Client: The target is a GCN5-related N-acetyltransferase from Kribbella.

Target sequence: MEITDLRPDEYAEAARIWEASVRATHDFVTEADLDVFRPLVRAAFGQIEHLAGLRDGAGRLLGFAGAADGKLEMLFLAPASRGRGGGTLLLEHARGAFGVTAVDVNEQNHQAVGFYLHHGFQVVGRSAVDGTGKPYPLLHLRIAAQ

Starting minibinder: SIEEMLGDLRRALARFARTPASPEERRAVSESAARVARKAETGEAGEEDVLRSALELFRLLVEEFMKNSKMFRAN

Folding the sequences together gives this model.
Amino acid sequence: MEITDLRPDEYAEAARIWEASVRATHDFVTEADLDVFRPLVRAAFGQIEHLAGLRDGAGRLLGFAGAADGKLEMLFLAPASRGRGGGTLLLEHARGAFGVTAVDVNEQNHQAVGFYLHHGFQVVGRSAVDGTGKPYPLLHLRIAAQ
Amino acid sequence: SIEEMLGDLRRALARFARTPASPEERRAVSESAARVARKAETGEAGEEDVLRSALELFRLLVEEFMKNSKMFRAN
């Protein structure tokens, strides 16, 4: 598996990976939410400061990460690509190349919370609703002091 | 289509109304939304001009939502 910059001609495929990933966790995501955020996520790729794609040996996109201002904004894997160490590679790249020290994660996404805690992040706060007022509590995570 | 974009914008603006933002951020979004509405309403502005204004509003909303939304967060 290899990590390189995500190219503009890959943004549509990255958006499909985003949607497939959130649908795989659909117990806390509605179709109404997807309708709001699908066009916003597609537009966001042109605005996020740092973007990287994870690729297989044939160059196929397996996942991606996006970061700005030391915060991990996006980290998504195609559902079929999970459990192969791709998330660790993307997170390590975001920390090393993009200077990530912080991430917000939905509290109900226990798998993602466990992933970040395993990689040395600590809970430093909690918001009872996300920034859009939806009842999806967020944990605010930061890398523990060196 | 333009109609799809305007529908997308209406939904995103409704969501933004419930999002914490400074008075200056709310003003910028409101003014951009008013420009889109005026251009779409007149029909004389031309499709490209409506699209340009709509893309500007999308850019502002992306900036605002990236600050706080789980839909942009790691999974």
């Amino acid at each position: 598996m290899e990590i390189t910059d995500l190219r503009p001609d890959e943004y549509a495929e990255a958006a499909r990976i985003w949607e497939a990933s959130v649908r795989a966790t659909h117990d806390f995501v509605t179709e109404a939410d997807l309708d709001v955020f699908r066009p916003l996520v597609r537009a966001a790729f042109g605005q996020i400061e740092h973007l990287a794609g994870l690729r297989d040996g044939a160059g196929r996109l397996l996942g991606f990460a996006g970061a700005a201002d030391g915060k991990l904004e996006m980290l998504f894997l195609a559902p079929a690509s999970r459990g192969r160490g791709g998330g660790t590679l993307l997170l390590e790249h975001a920390r090393g190349a993009f200077g990530v020290t912080a991430v917000d994660v939905n509290e109900q996404n226990h798998q993602a919370v466990g992933f970040y805690l395993h990689h040395g992040f600590q809970v430093v706060g909690r918001s009872a609703v996300d920034g859009t007022g939806k009842p999806y509590p967020l944990l605010h995570l930061r890398i523990a002091a060196q | 289509s333009i109609e799809e974009m305007l529908g997308d914008l209406r939904r995103a603006l409704a969501r933004f109304a419930r999002t914490p933002a400074s008075p200056e951020e709310r003003r910028a979004v409101s003014e951009s939304a008013a420009r889109v509405a005026r251009k779409a309403e007149t029909g004389e502005a031309g499709e490209e001009d409506v699209l340009r204004s709509a893309l500007e509003l999308f850019r502002l909303l992306v900036e605002e939502f990236m600050k706080n939304s789980k839909m942009f967060r790691a999974n």

Consultant: All structures and binding effects here are computational predictions, not experimental measurements.

Client: Compare the T19S, K70H candidate with the starting design: which binds more tightly?

Consultant: The starting design is predicted to, by far, and remains the current lead. Its loop residue Thr19 has no steady target contact, and Lys70 only grazes the target's Phe28, Asn106 and Tyr136. The candidate cannot be placed reliably, which such light contacts don't explain.

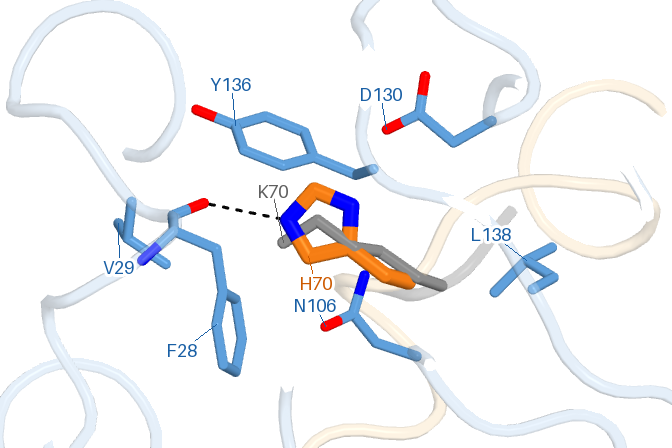
K70H near target Phe28, Asn106 and Tyr136, with the old side chain gray, the new one orange and target residues blue. Each close-up shows one of several predicted models, with close polar atoms joined by dashes; a bond that most other predictions lack is treated as absent in the text.

Client: Does L61Y with N75S improve binding?

Consultant: No, it is a large predicted regression, with no dependable pose. Binder Leu61 brushes target Leu40, and binder Asn75 shares a backbone hydrogen bond with target Leu75. Serine could in principle keep that bond, so the bulkier tyrosine may share the blame.

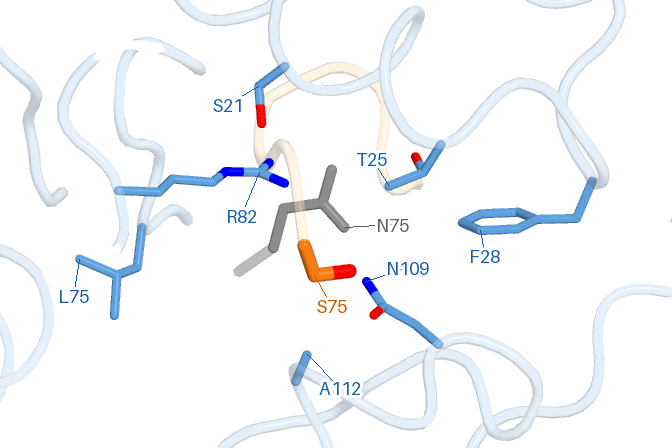
N75S overlaid on the earlier pose, near target Ser21, Leu75 and Asn109.

Client: Would a candidate with F58Y, M66Q and K70D lose grip?

Consultant: Yes, its predicted grip loosens greatly, and its position becomes uncertain. In the third helix, Phe58 rests against target Pro39 and Leu40, and Met66 against target Ile48. Adding polarity to these oily contacts may be costly, though the charge reversal at 70 could also matter.

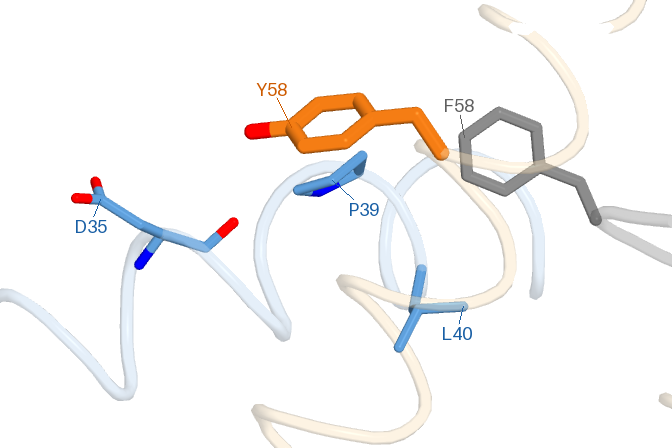
F58Y overlaid on the earlier pose, near target Pro39 and Leu40.

Client: Which binds more tightly, R15E with K70H or the current lead?

Consultant: The candidate is predicted to, and both mutations carry forward. In the first helix, Glu15 gives up arginine's salt bridge to target Asp33, but keeps contact with target Val36 and adds Phe37. Binder His70 touches the target only lightly. K70H also appeared in the first candidate, so it is no guarantee of improvement.

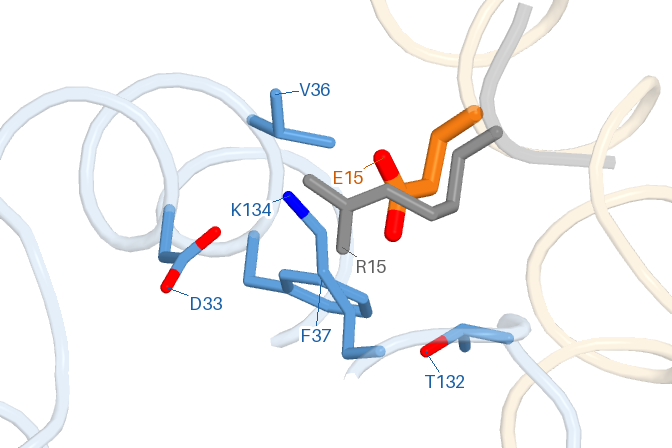
R15E near target Asp33, Val36, Phe37 and Lys134.

Client: Are R11M, R59E and N75H together an improvement?

Consultant: No, a predicted regression. Met11 settles against target Val36, and Glu59 keeps the backbone hydrogen bond to target Gln47. But His75 only skims target Leu75 and Asn109, where asparagine made close contact and a backbone hydrogen bond, respectively. That looser tail is a plausible cause.

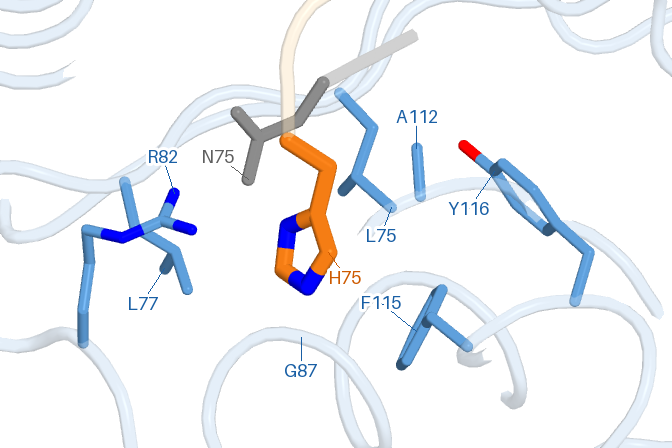
N75H near target Leu75, Ala112 and Tyr116.

Client: Would P20L with R73Y loosen the grip?

Consultant: Yes, severely in the prediction, leaving no trustworthy pose. Binder Pro20 lies against target Gly131, and binder Arg73 forms a salt bridge with target Glu73. Tyrosine lacks that charge and leucine lacks proline's rigidity; either loss could matter.

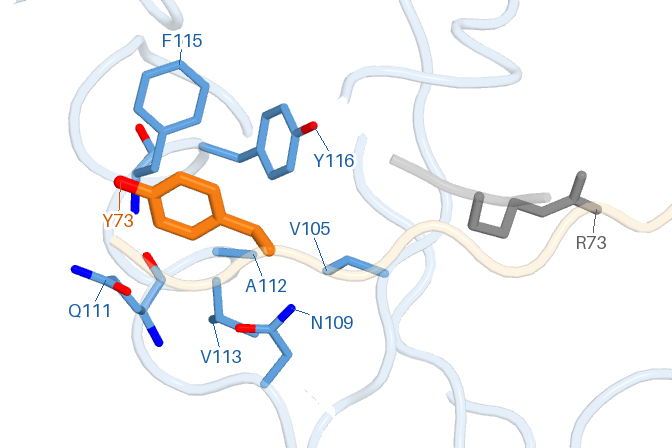
R73Y overlaid on the earlier pose, near target Asn109, Ala112 and Tyr116.

Client: Compare F65W, A74S and N75S with the current lead: which holds tighter?

Consultant: The current lead, by a wide computed margin. Its Phe65 fits against target Phe37 and Leu40, where tryptophan may be too large. Both serines alter the tail beside target Leu75, though, and without a reliable structure the cause stays open.

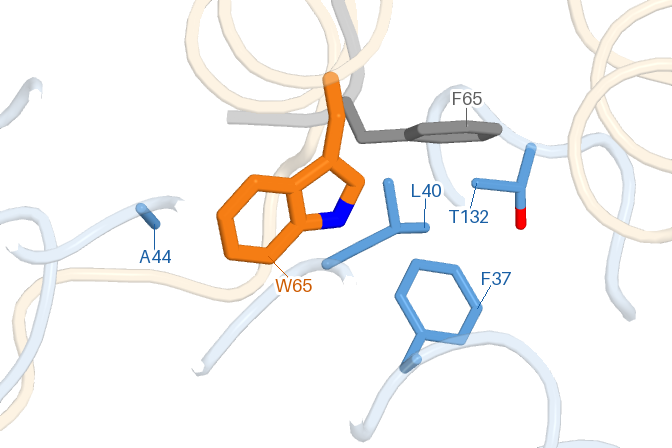
F65W overlaid on the earlier pose, near target Phe37 and Leu40.

Client: Do R18H, M71Q and R73K improve binding?

Consultant: No, predicted binding falls steeply, and no clear pose emerges. Binder Arg18 is peripheral, but Met71 nestles among target Trp18, Val22, Val29, Asp33 and Phe37. Glutamine is probably too polar for that largely hydrophobic pocket, while Lys73 keeps arginine's charge without its reach.

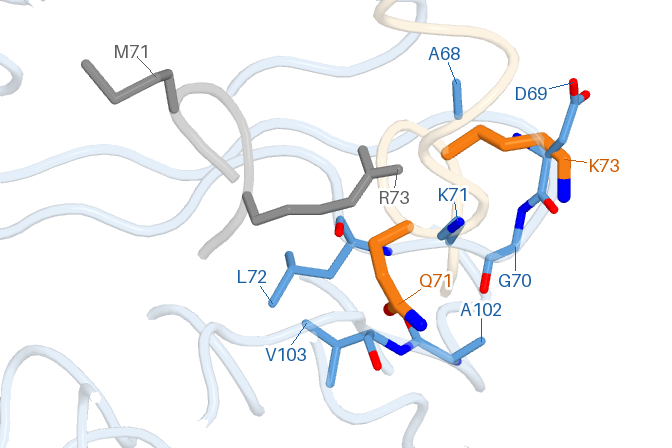
M71Q and R73K overlaid on the earlier pose, with target Lys71, Leu72 and Val103.

Client: Would E15A with R59G lose grip?

Consultant: No, its predicted grip stays about the same, and the current lead is kept. Ala15 still meets target Val36, Gly59 retains the backbone hydrogen bond to target Gln47, and binder Asn75 gains a hydrogen bond to target Asn109. Neither long side chain appears essential here.

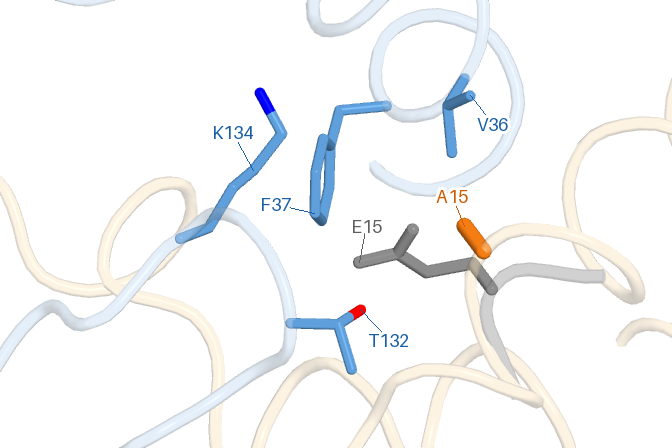
E15A near target Val36 and Phe37.

Client: Which binds more tightly, the S69Q, M71A, R73W candidate or the current lead?

Consultant: The current lead is strongly favored in the prediction; the candidate has no convincing placement. Glutamine adds bulk beside target Phe37, alanine removes most of the pocket-filling methionine, and tryptophan cannot form the salt bridge to target Glu73. Any could be responsible.

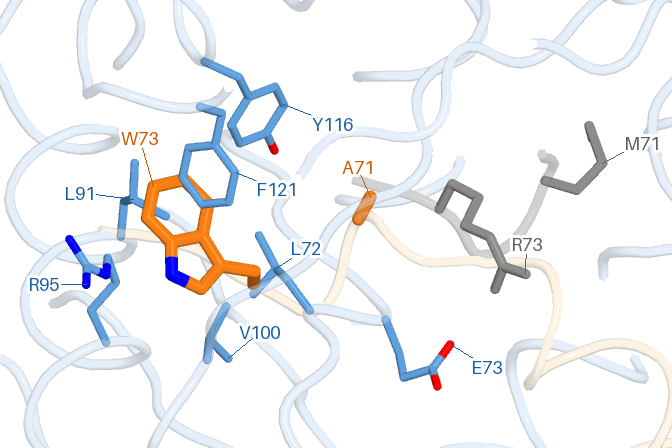
M71A and R73W overlaid on the earlier pose, with target Leu72, Glu73 and Tyr116.

Client: Is combining R11L, E15D and A74W an improvement?

Consultant: No, modelled binding is worse. Trp74 reaches target His26 and Phe76, and a few other contacts form. However, binder positions 15, 69 and 72 lose target Phe37, and binder Met71 loses its packing against target Trp18. The new contacts apparently don't repay those losses.

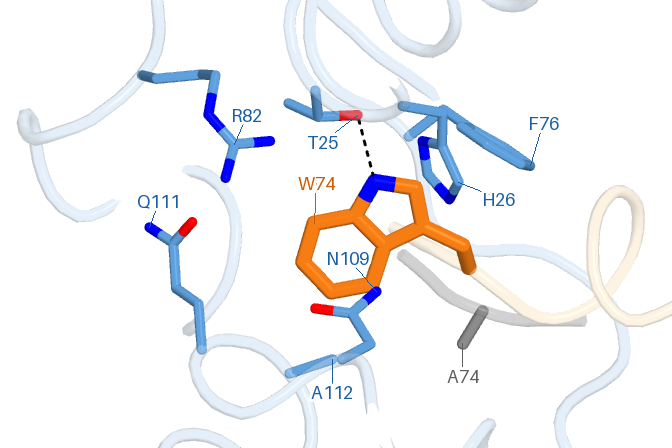
A74W near target His26 and Phe76.

Client: Would L61Y, K67W and M71W weaken the hold?

Consultant: Yes, the predicted hold is far weaker, with the pose unresolved. Binder Leu61 and Lys67 make only glancing contacts, whereas flexible Met71 fits beside target Trp18 and Phe37. A rigid tryptophan may not fit there, although all three mutations add bulk.

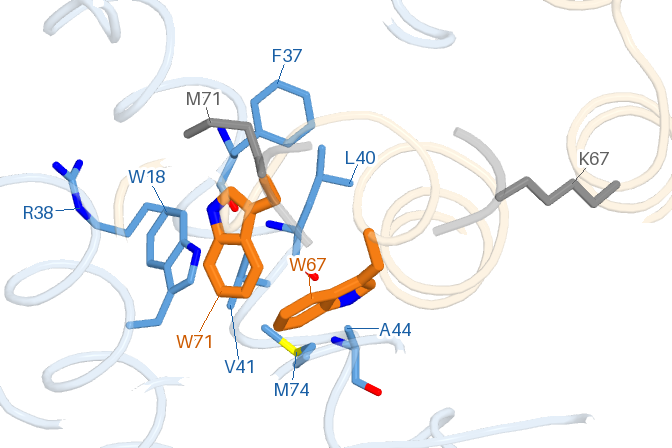
M71W and K67W overlaid on the earlier pose, with target Trp18, Phe37 and Met74.

Client: Between R18E with N75Q and the current lead, which binds better?

Consultant: The current lead is predicted to. Glu18 remains marginal near target Thr132. Gln75 makes a backbone hydrogen bond with target Leu75 in place of the one to Asn109. Binder Arg73 also loses its salt bridge to target Glu73, which may explain the decline.

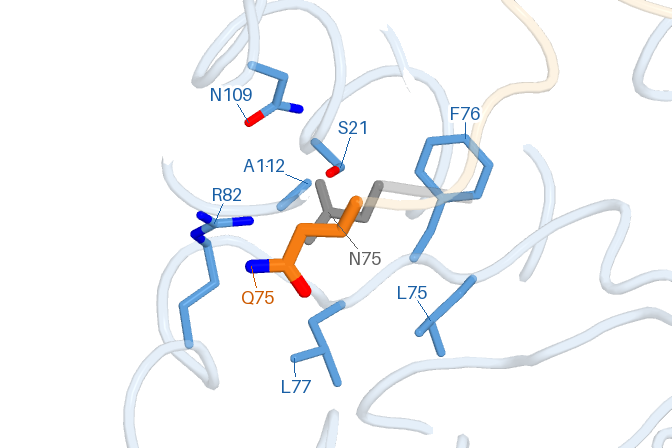
N75Q near target Leu75, Phe76 and Asn109.

Client: Does F65L with S69V improve binding?

Consultant: No, it is a major predicted regression, without a credible pose. Binder Phe65 and Ser69 both contact target Phe37. Leucine removes an aromatic face and branched valine may crowd the loop, suggesting that hydrophobicity alone is not enough.

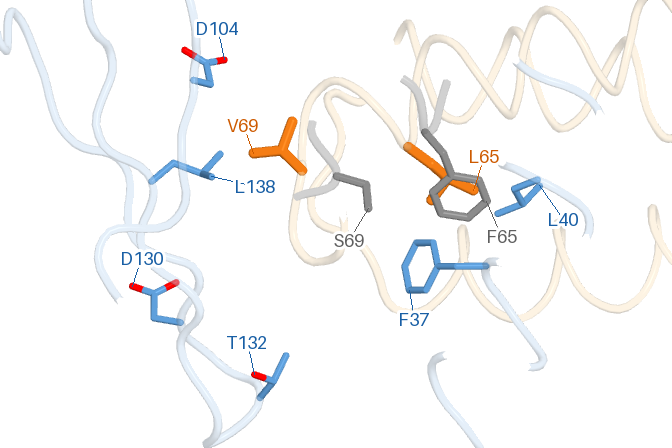
S69V and F65L near target Phe37 and Leu40.

Client: Would D8Y with V50L lose grip?

Consultant: No, its predicted grip tightens greatly, making it the current lead. In the first helix, Tyr8 keeps aspartate's contact with target Pro39, leans on target Val36 and hydrogen-bonds to its backbone. Binder Pro20 gains target Ser127 and Ala128. Leu50 has no steady target contact but might help the binder's fold, so neither mutation gets sole credit.

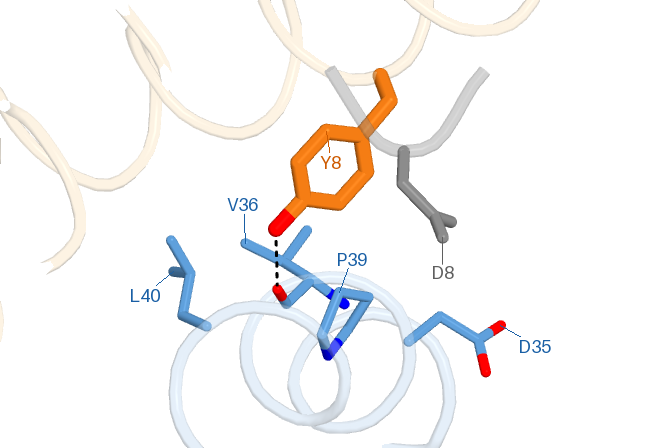
D8Y near target Val36 and Pro39.

Client: Compare Y8D, E63S and E64Y with the current lead: which binds more tightly?

Consultant: The candidate does in the prediction, and becomes the current lead. Asp8 retains only target Pro39, so tyrosine there is dispensable in this combination. Ser63 grazes target Gln47, as glutamate did, and Tyr64 newly brushes target Gly131 and Thr132. Binder Pro20 sheds some contacts, but Glu15 gains a salt bridge to target Lys134, Ala12 meets target Leu40, and Thr19 meets target Thr132. The benefit may be indirect.

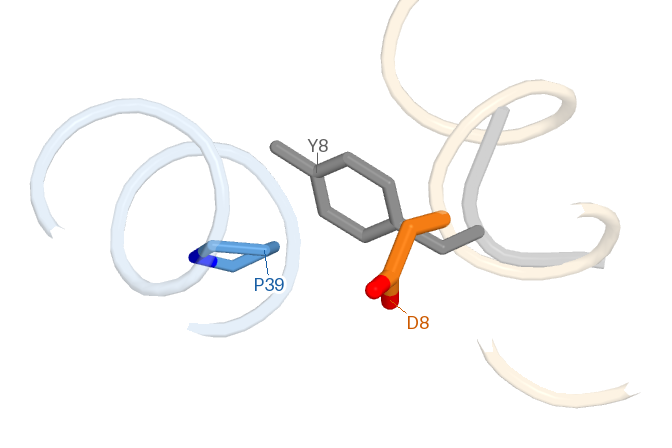
Y8D near target Pro39, with the old binder overlaid on the new pose.

Client: Do R59T, S69V and F72W represent an improvement?

Consultant: No, a large computed regression. Binder Phe72 sits among target Phe37, Leu40, Val41, Ala44 and Met74; tryptophan keeps only Leu40 and Val41, suggesting a poor fit. Val69 still contacts target Phe37, but Thr59 loses the hydrogen bond to target Gln47, and binder His70 loses its backbone bond to target Asp130.

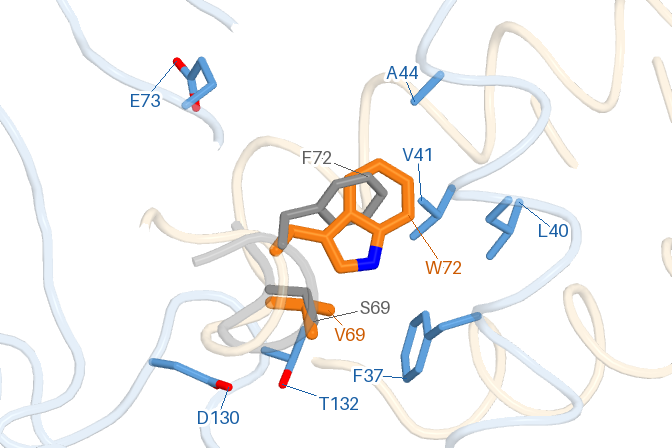
F72W and S69V near target Phe37, Leu40 and Val41.

Client: Would F58I with F65K lose grip?

Consultant: Yes, its modelled grip loosens sharply, and the pose changes. Ile58 trades target Pro39 for Ala44. Lys65 forms a salt bridge with target Asp33 but leaves target Leu40 and Thr132. The new charge pair seems a poor substitute for aromatic packing.

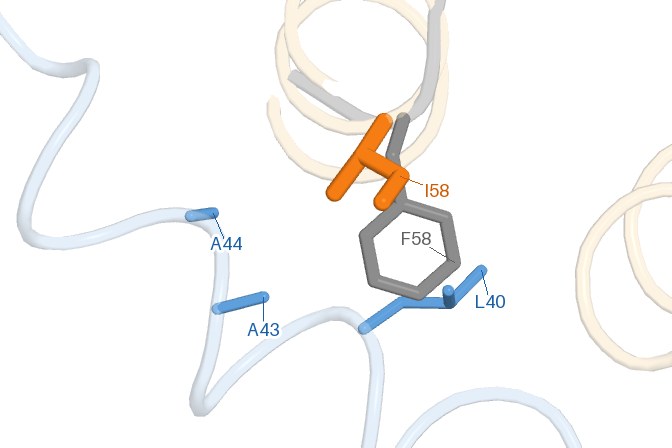
F58I near target Leu40, Ala43 and Ala44, with the old binder overlaid on the new pose.

Client: Which binds more tightly, E15K with S69A or the current lead?

Consultant: The current lead, by a large predicted margin. Lys15 pairs with target Asp33 but faces the like charge of target Lys134, glutamate's former partner. Ala69 still meets target Phe37. Binder Asn68 loses its backbone bond to target Thr132, and His70 its packing against target Asp130 and Lys134, so repulsion may be unsettling contact with that loop.

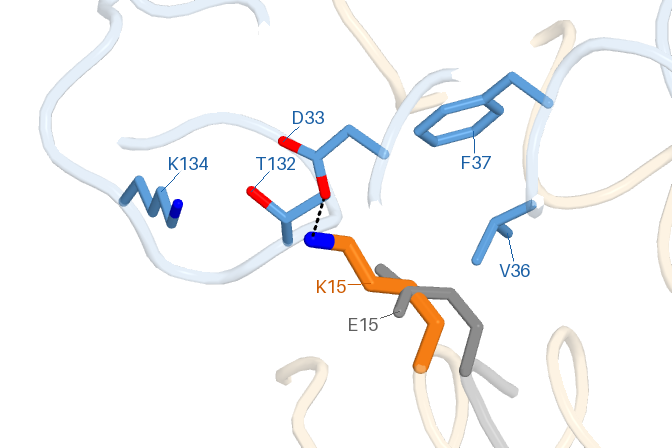
E15K near target Asp33 and Lys134.

Client: Which design is best overall?

Consultant: The one carrying R15E, V50L, E63S, E64Y and K70H. It is predicted to bind far better than the start, with a confidently modelled interface.

Its sequence: SIEEMLGDLRRALAEFARTPASPEERRAVSESAARVARKAETGEAGEEDLLRSALELFRLLVSYFMKNSHMFRAN

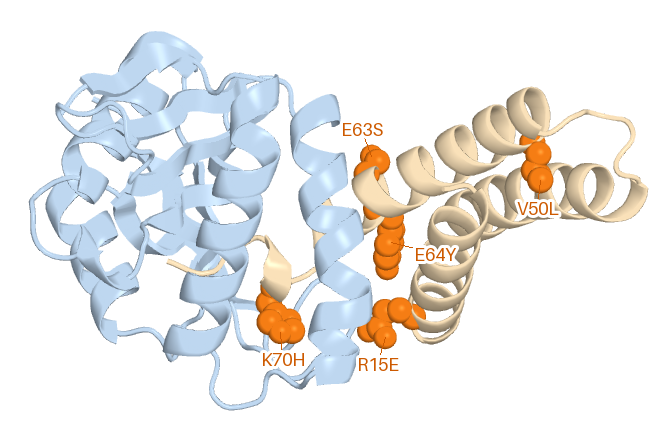
The whole final complex, with the target pale blue, the binder pale orange and side chains that differ from the start as orange spheres.

Client: What does this target want from a binder?

Consultant: The predictions favor closely fitted hydrophobic side chains along the target surface from Phe37 to Ile48, supplied by binder Phe58, Val62, Phe65, Met66 and Phe72. They also favor a flexible methionine at 71 beside target Trp18, and a small serine at 69 beside target Phe37.

Around that core, they favor polar partners: binder Arg73 for target Glu73 and Asp104, binder Asn75 for target Ser21, and binder Glu15, Asn68 and His70 for the target loop from Asp130 to Lys134. Leu50, Ser63 and Tyr64 accompany predicted gains despite little or no direct contact.

The predictions argue against resizing the core residues or making them polar, replacing Arg73 or Asn75, and putting lysine at 15. Every candidate combined mutations, so these preferences for individual positions remain inferences.